The target was adenylyltransferase and sulfurtransferase uba4 from Notothenioidei.

Target sequence: MAGDKEKPESSAKLAEEEEMLGELKRERSGAQSAFTRKANILTRTANSSTEEKLKAEWDKFGSEYCNFISANTDYIEALSEADTENSRQQANNVGKMAEDCNQRFAEVEQEVKSFSGPDSLCLN

Starting nanobody, numbered sequentially along the chain: EVQLVESGGGLVQAGESLRLSCAASGSLGEILLMGWYRQPPGKQREGVAAIAPGNFTNYAESVKGRFAISKANAKNTVYLQMNSLRPEDTAVYYCKVITTSGSYWGQGTQVTVSS

Backbone model:
């Protein structure tokens, strides 16, 4: 029984790809949590905040939205290159989460505008 | 099918301005983020500016105060106003649009700033 020779480059490449996917997944999860926390902070405090404080919190929330969308997209792209049944299912799931986060962003935006008045374009 | 059409690049002198445009068309789905990236000669592509729904903007530190990103939602178009241009801003500039159906890149437009 001659042992199968597994090409070292193929094994190293697979391990590198799995490490990259794990890192991207972790980055995405952290960004999603940060976005959710900022959304919750804004909705709890907008009606009692000064316009200046509300602007600062809005800028932080917008930054977390951008971070999440970018991290989620990076993860989806990496899953697409792996192109397995598991990775396709995962890409679909996190794609739906991006839609959910965008809907949450729009909801928070409307709540913040309702406390800042009809002409609150200064929120960015 | 999605098309991104970039325009506005060119050759200018240091201190001058340019305005880039990127119009997105096709079956986009919902737009989640639009932005500009650039690739200077011999360097890696880097982010320049992004704009989110609700007009939140984010900029690379090297362009803050000089560049302004904006959008026209009715046209699915993003703009980059580039003021006080410097030779180090010389790069191929790329539009990127992230949607619920995927992410898309433009072909790139050359911006060259001579001293």
């Amino acid at each position: 029984m001659a042992g199968d020779k597994e090409k070292p480059e193929s094994s190293a490449k697979l391990a590198e790809e799995e490490e990259m996917l794990g890192e991207l997944k972790r980055e995405r999860s952290g960004a999603q949590s940060a976005f959710t926390r900022k959304a919750n902070i804004l909705t709890r405090t907008a009606n009692s905040s000064t316009e200046e404080k509300l602007k600062a919190e809005w800028d932080k929330f917008g930054s977390e939205y951008c971070n999440f969308i970018s991290a989620n997209t990076d993860y989806i792209e990496a899953l697409s290159e792996a192109d397995t049944e598991n990775s396709r299912q995962q890409a679909n799931n996190v794609g739906k989460m991006a839609e959910d986060c965008n809907q949450r962003f729009a909801e928070v935006e409307q709540e913040v505008k309702s406390f800042s008045g009809p002409d609150s374009l200064c929120l960015n | 099918e999605v098309q991104l059409v970039e325009s506005g690049g060119g050759l200018v002198q240091a201190g001058e301005s340019l305005r880039l445009s990127c119009a997105a068309s096709g079956s986009l789905g919902e737009i989640l983020l639009m932005g500009w990236y650039r690739q200077p000669p011999g360097k890696q592509r880097e982010g320049v500016a992004a704009i989110a729904p609700g007009n939140f903007t984010n900029y690379a530190e090297s362009v803050k105060g000089r560049f302004a990103i904006s959008k026209a939602n009715a046209k699915n178009t993003v703009y980059l106003q580039m003021n006080s241009l410097r030779p180090e801003d010389t790069a191929v500039y790329y539009c990127k649009v992230i949607t619920t159906s995927g992410s898309y890149w433009g072909q790139g437009t050359q911006v060259t700033v001579s001293s």

All structures and changes in binding described here were computed from modelled interfaces, and none was measured.

## L32I and F56K

The first mutant, combining L32I and F56K, was predicted to impair binding relative to the starting design, the initial reference. Binder Leu32 in CDR1 had rested against target Asn102 and made a backbone hydrogen bond to Tyr65, while Phe56 in CDR2 had covered target Asp59, Gly62, Ser63 and Cys66. Lysine may have replaced that flat ring poorly, but the mutant had no reliable pose and neither mutation was isolated.

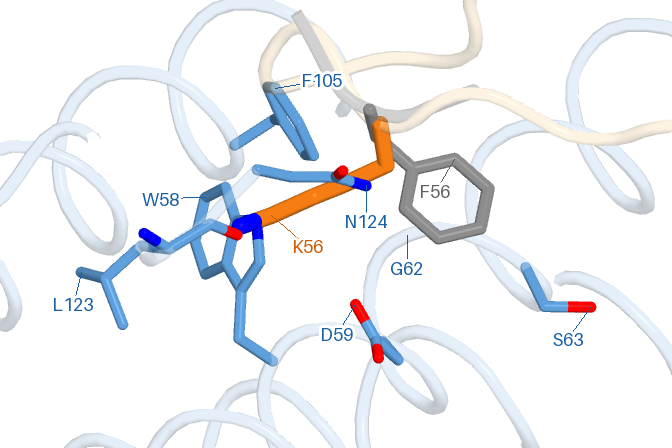
F56K laid onto the earlier design's pose, with the old side chain gray, the new one orange and target residues, including Asp59, Gly62 and Ser63, blue. Each close-up shows one of several predicted models, with close polar atoms joined by dashes; some don't hold up in repeat predictions, and the text doesn't count them.

## L33F and F56A

Pairing L33F with F56A was also predicted to impair binding. In the reference, binder Leu33 in CDR1 packed against target Cys66 and Ile69, and Phe56 shared the Cys66 contact. The mutant enlarged one hydrophobic side chain and stripped the ring from the other. Either crowding or lost packing could explain its uncertain placement.

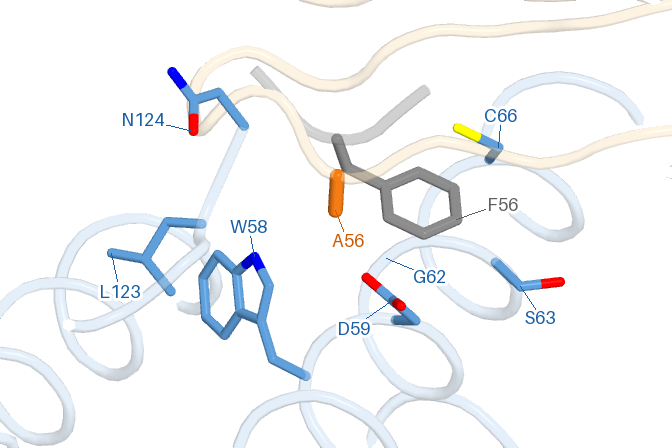
F56A with target Trp58, Asp59, Gly62, Ser63 and Cys66.

## P53I

On its own, P53I was predicted to impair binding severely. Binder Pro53 in CDR2 had lain against target Tyr65, whereas the isoleucine mutant could not be positioned dependably. Both residues are nonpolar, which suggested that proline's compact shape or its restraint of the backbone mattered more than hydrophobicity.

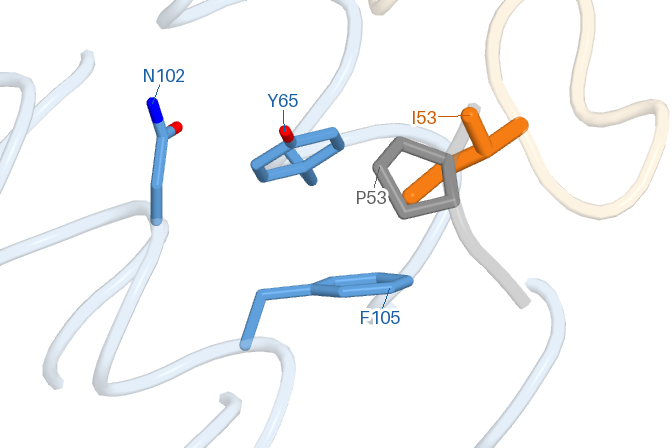
P53I with target Tyr65, Asn102 and Phe105.

## G54S

The CDR2 mutation G54S was predicted to improve binding, and this mutant became the reference. Binder Gly54 had only grazed target Trp58 and Glu109, but Ser54 packed against Phe105. A small side chain plausibly filled space beside the aromatic ring without crowding it.

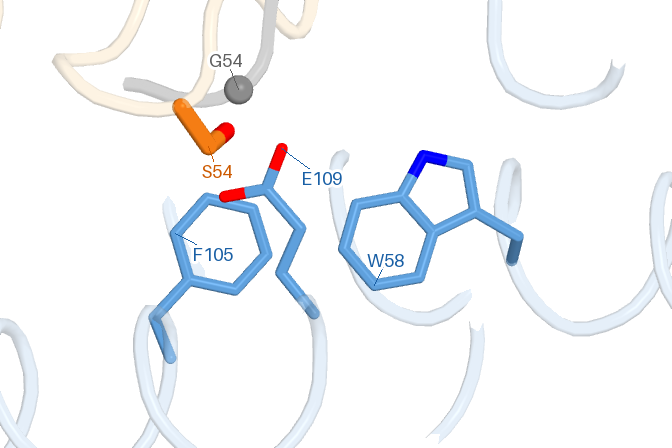
G54S with target Trp58, Phe105 and Glu109.

## N55D and T100S

Together, N55D and T100S brought a predicted improvement in binding, and both were carried forward. Binder position 55 in CDR2 had no persistent target contact as either asparagine or aspartate. In CDR3, Thr100 had packed against target Glu99; Ser100 kept that contact, added a hydrogen bond to the same residue and reached Gly95. Losing the methyl group may have let the hydroxyl approach more favorably, although a contribution from Asp55 could not be excluded.

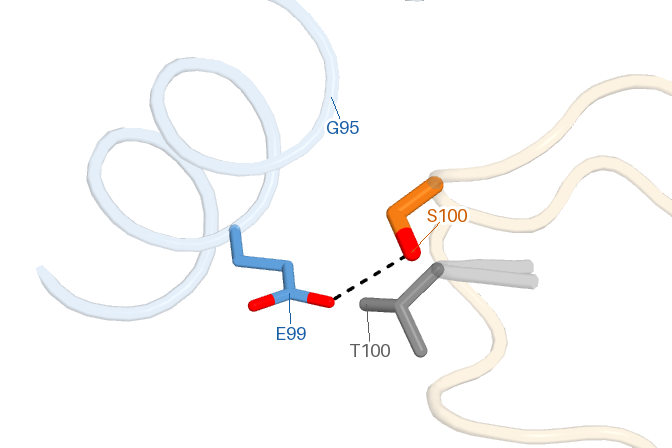
T100S with target Gly95 and Glu99.

## I31G and L33F

The CDR1 pair I31G and L33F was predicted to impair binding greatly. Binder Ile31 had only brushed target Asn102, while Leu33 sat against Cys66 and Ile69. No credible pose emerged for the mutant. Glycine may have loosened the loop, or phenylalanine may have been too bulky against the target helix, as was also possible in the earlier Phe33 mutant.

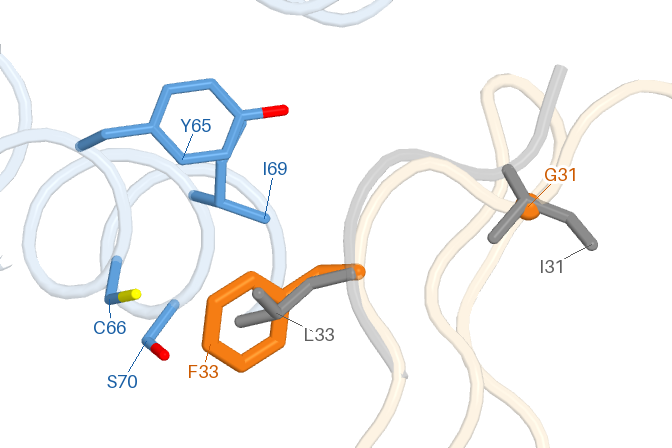
L33F and I31G laid onto the earlier design's pose, with target Tyr65, Cys66, Ile69 and Ser70.

## E30R

With E30R in CDR1, binding was predicted to be impaired. Binder Glu30 had packed against target Glu99, despite their like charges, and hydrogen-bonded to Asn102. Arginine might have paired with Glu99, but it retained only a marginal contact with Asn102. Elsewhere, binder Phe56 lost a contact with target Phe105, and Ser100 lost one with Gly95. Reversing the charge apparently did not compensate for the lost packing.

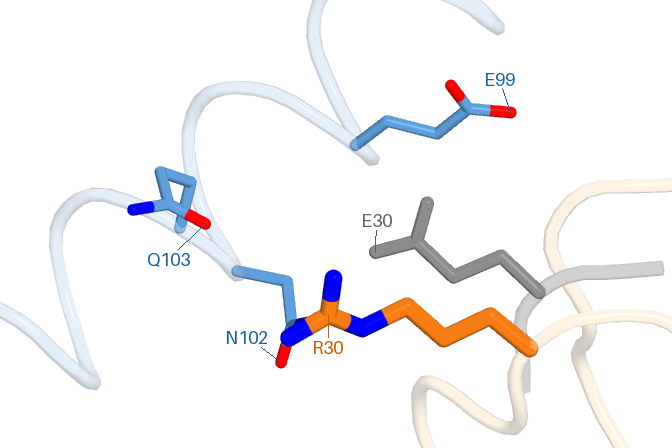
E30R with target Glu99, Asn102 and Gln103.

## P53F and S100T

The mutant carrying P53F and S100T showed a large predicted impairment of binding. In the reference, binder Pro53 now touched target Tyr65 and Asn102 only lightly, while Ser100 contacted Gly95 and hydrogen-bonded to Glu99. The mutant's pose was unresolved. Because threonine at position 100 had been compatible with a defined interface earlier, replacing the proline was the likelier main cause.

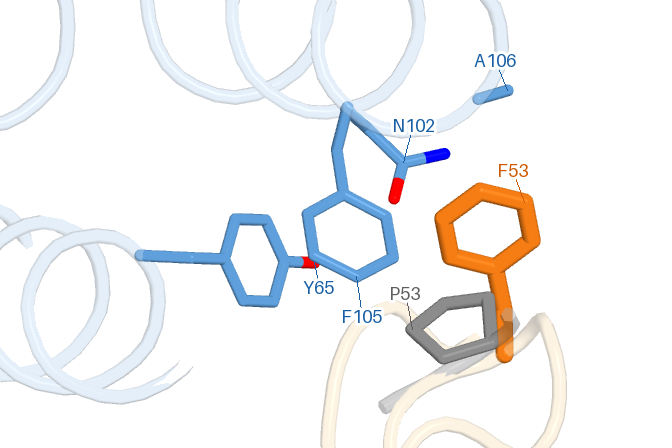
P53F with target Tyr65, Asn102, Phe105 and Ala106.

## S54P and F56Y

Introducing S54P and F56Y was predicted to impair binding substantially. Binder Ser54 and Phe56 had both leaned on target Phe105, with Phe56 also spanning Asp59, Gly62, Ser63 and Cys66. Proline restricts the backbone, and tyrosine adds a hydroxyl that needs room and a polar partner. Either could have disturbed CDR2, but without a trustworthy pose the cause remained open.

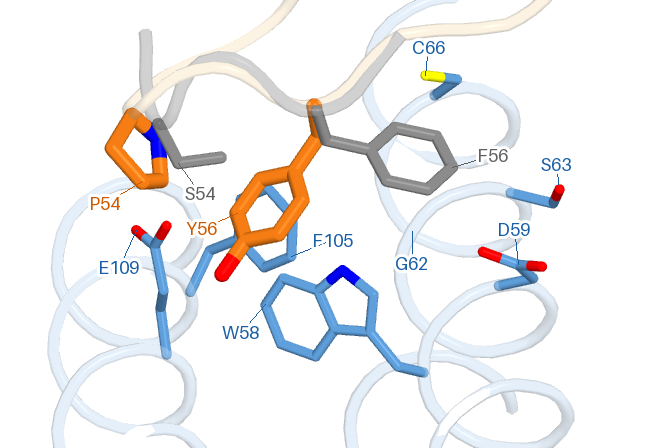
F56Y and S54P laid onto the earlier design's pose, with target residues including Asp59, Gly62, Cys66 and Phe105.

## N58D and S101G

N58D with S101G was predicted to leave binding essentially unchanged, so the reference was kept. Binder position 58 in CDR2 skimmed target Ser63 both before and after mutation, as did position 101 in CDR3 with target Ile76. Such peripheral positions seemed to tolerate a new charge and the removal of a small side chain.

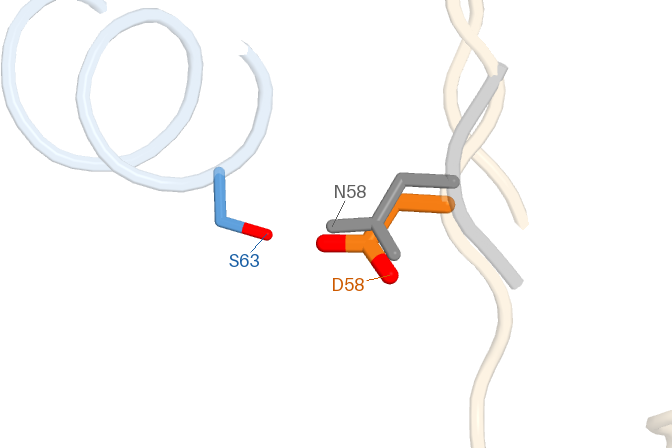
N58D with target Ser63.

## S54F

The single mutation S54F was predicted to impair binding sharply. Binder Ser54 had fitted against target Phe105, and although a second aromatic ring might in principle have stacked there, the mutant found no well-defined placement. Together with the result for G54S, this suggested room for a small side chain but not a large one.

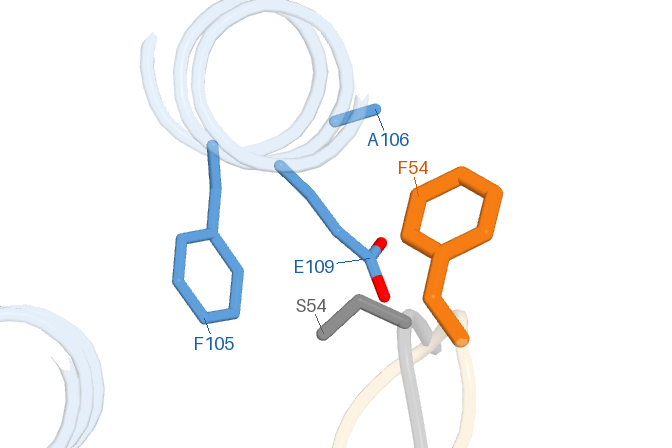
S54F laid onto the earlier design's pose, with target Phe105, Ala106 and Glu109.

## I31N and A52M

For I31N combined with A52M, the prediction was a major impairment of binding. Binder Ile31 had made little contact with target Asn102, whereas the methyl group of Ala52 in CDR2 sat against Tyr65. Methionine may have been too long for that space, or a polar residue at position 31 may have unsettled CDR1. The modelled pose was too uncertain to distinguish these explanations.

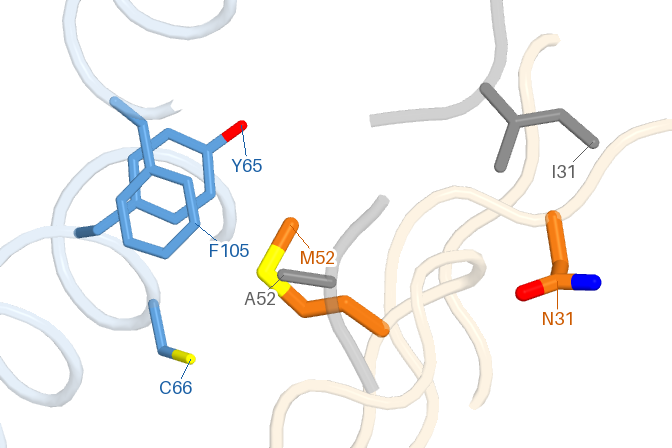
A52M and I31N with target Tyr65, Cys66 and Phe105.

## P53K and S100N

P53K and S100N together were predicted to impair binding heavily. The mutations replaced the binder's proline near target Tyr65 and the serine hydrogen-bonded to Glu99, and left no convincing pose. The result was consistent with the other replacements of Pro53, so it revealed little about asparagine at position 100.

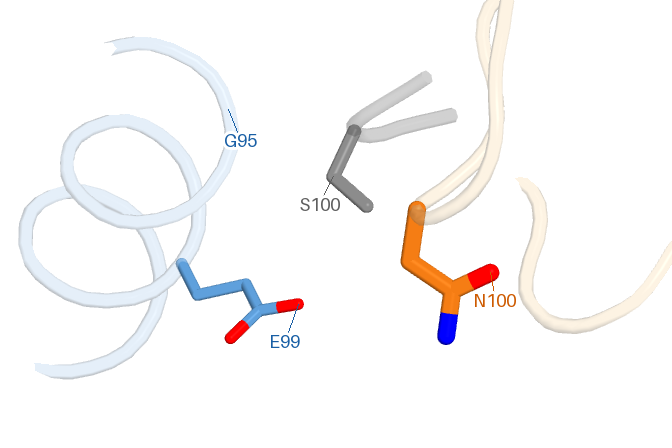
S100N with target Gly95 and Glu99.

## E30M and G102S

The combination of E30M and G102S was predicted to improve binding and gave a new reference. Binder Met30 still packed against target Glu99, without the like charge of Glu30, but gave up the hydrogen bond to Asn102. In CDR3, binder Gly102 had lightly touched target Thr73, Ile76 and Glu77, and serine grazed only Thr73. Binder Ser54 also lost its packing against target Phe105. Relieving repulsion while preserving packing, which Arg30 had not achieved, was a plausible explanation, though the mutations were not separated.

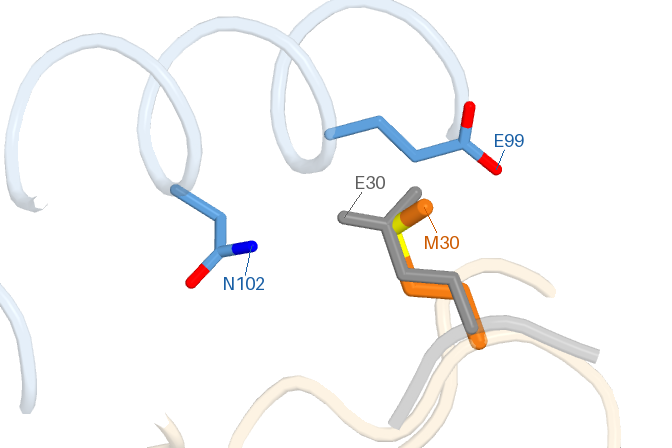
E30M with target Glu99 and Asn102.

## D55Y and S100Y

Two tyrosine mutations, D55Y and S100Y, were predicted to impair binding markedly. In the current reference, binder Asp55 made a backbone hydrogen bond to Asn124 in the target's terminal loop, whereas Tyr55 had no lasting contact. Binder Tyr100 still lay against target Gly95 and Glu99 but lacked serine's hydrogen bond. Ser54 regained its packing with target Phe105, yet the lost polar interactions seemed to outweigh it.

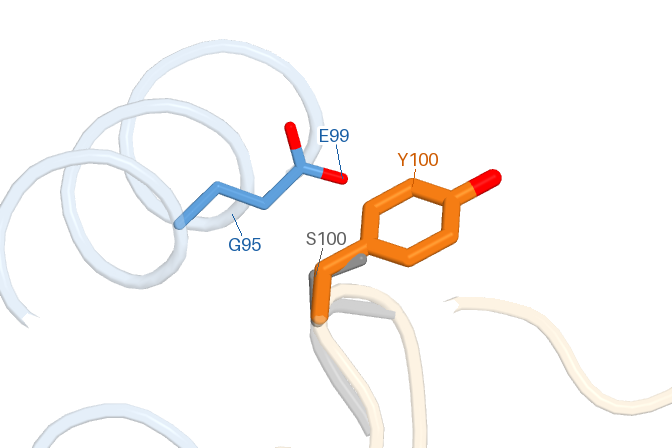
S100Y with target Gly95 and Glu99.

## L32V and S103T

Although chemically conservative, L32V with S103T was predicted to impair binding severely. Binder Leu32 had packed among target Ile69, Ala98 and Asn102 while its backbone bonded to Tyr65, and Ser103 in CDR3 had hydrogen-bonded to Glu77. The mutant could not be placed reliably. Both new residues branch next to the backbone, and the shorter valine may also have failed to fill leucine's site.

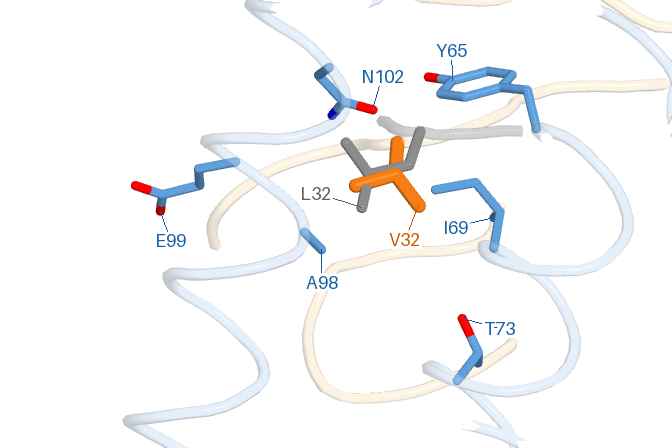
L32V with target Tyr65, Ile69, Ala98 and Asn102.

## S103T

S103T alone was predicted to impair binding, though less than when paired with L32V. Binder Thr103 kept the hydrogen bond to target Glu77, so the contacts did not explain the decline. The comparison did implicate Val32 in the further loss seen in the preceding mutant.

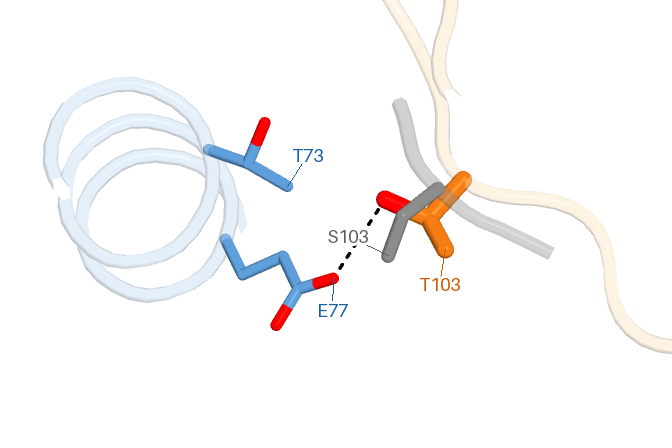
S103T with target Thr73 and Glu77.

## A52G and S54T

The mutations A52G and S54T were jointly predicted to impair binding. Binder Ser54 had been only marginally in contact with target Phe105 and Glu109, whereas Thr54 packed against Ala106 and Glu109 and hydrogen-bonded to the latter. However, Gly52 lost alanine's contact with target Tyr65, and binder Phe56 no longer packed against target Asp59. These losses may have outweighed the new contacts, leaving the value of threonine itself unknown.

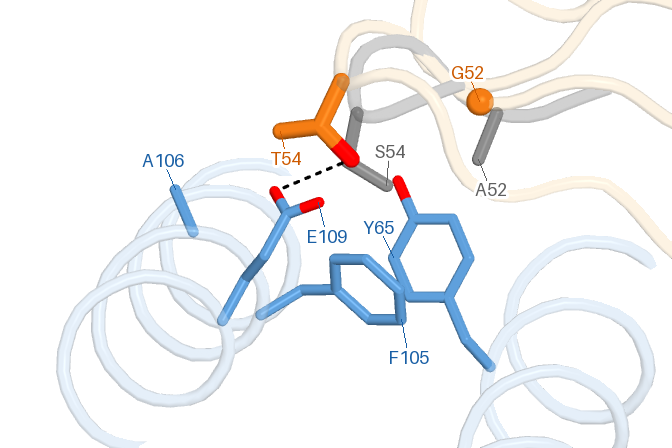
S54T and A52G with target Tyr65, Phe105, Ala106 and Glu109.

## The resulting design and the target's preferences

The best design overall was the reference established by E30M and G102S, which also carried G54S, N55D and T100S. It had a well-defined modelled interface and was predicted to bind far better than the starting nanobody.

Final sequence: EVQLVESGGGLVQAGESLRLSCAASGSLGMILLMGWYRQPPGKQREGVAAIAPSDFTNYAESVKGRFAISKANAKNTVYLQMNSLRPEDTAVYYCKVITSSSSYWGQGTQVTVSS

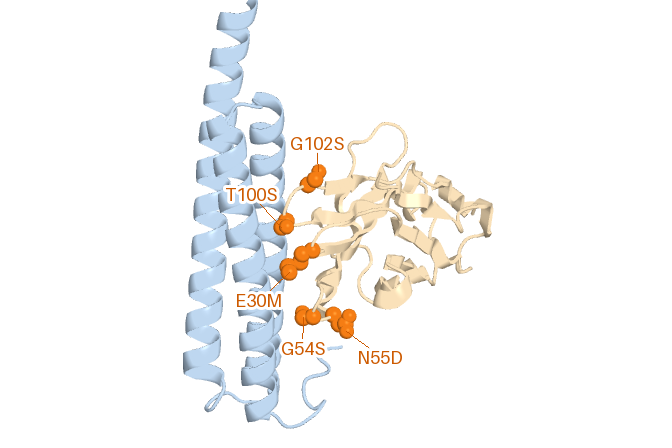
The whole final complex, with the target pale blue, the binder pale orange and side chains that differ from the start as orange spheres.

The predictions favored closely fitted nonpolar side chains against the target's helices. Binder Leu32 lay among target Ile69, Ala98 and Asn102 and made a backbone hydrogen bond to Tyr65. Leu33 covered Cys66 and Ile69, and Ile98, which was never varied, covered Ile69 and Thr73. In CDR2, the favored arrangement was a small alanine at position 52 against target Tyr65, proline at 53, serine at 54, and phenylalanine at 56 spread across target Trp58, Asp59, Gly62, Ser63, Cys66 and Phe105.

The target's glutamates were best met by small hydroxyl groups, with binder Ser100 bonding to Glu99 and Ser103 to Glu77. Neutral Met30 also packed against Glu99, while binder Asp55 and Thr57 engaged target Asn124.

The clearest changes to avoid, on these predictions, were replacing Pro53, placing a bulky ring at 54, arginine at 30, and beta-branched residues at 32 or 103. Mutants altered at 31, 33, 52 or 56 also fared poorly, although always with a second mutation present, so the case for preserving those residues was less direct.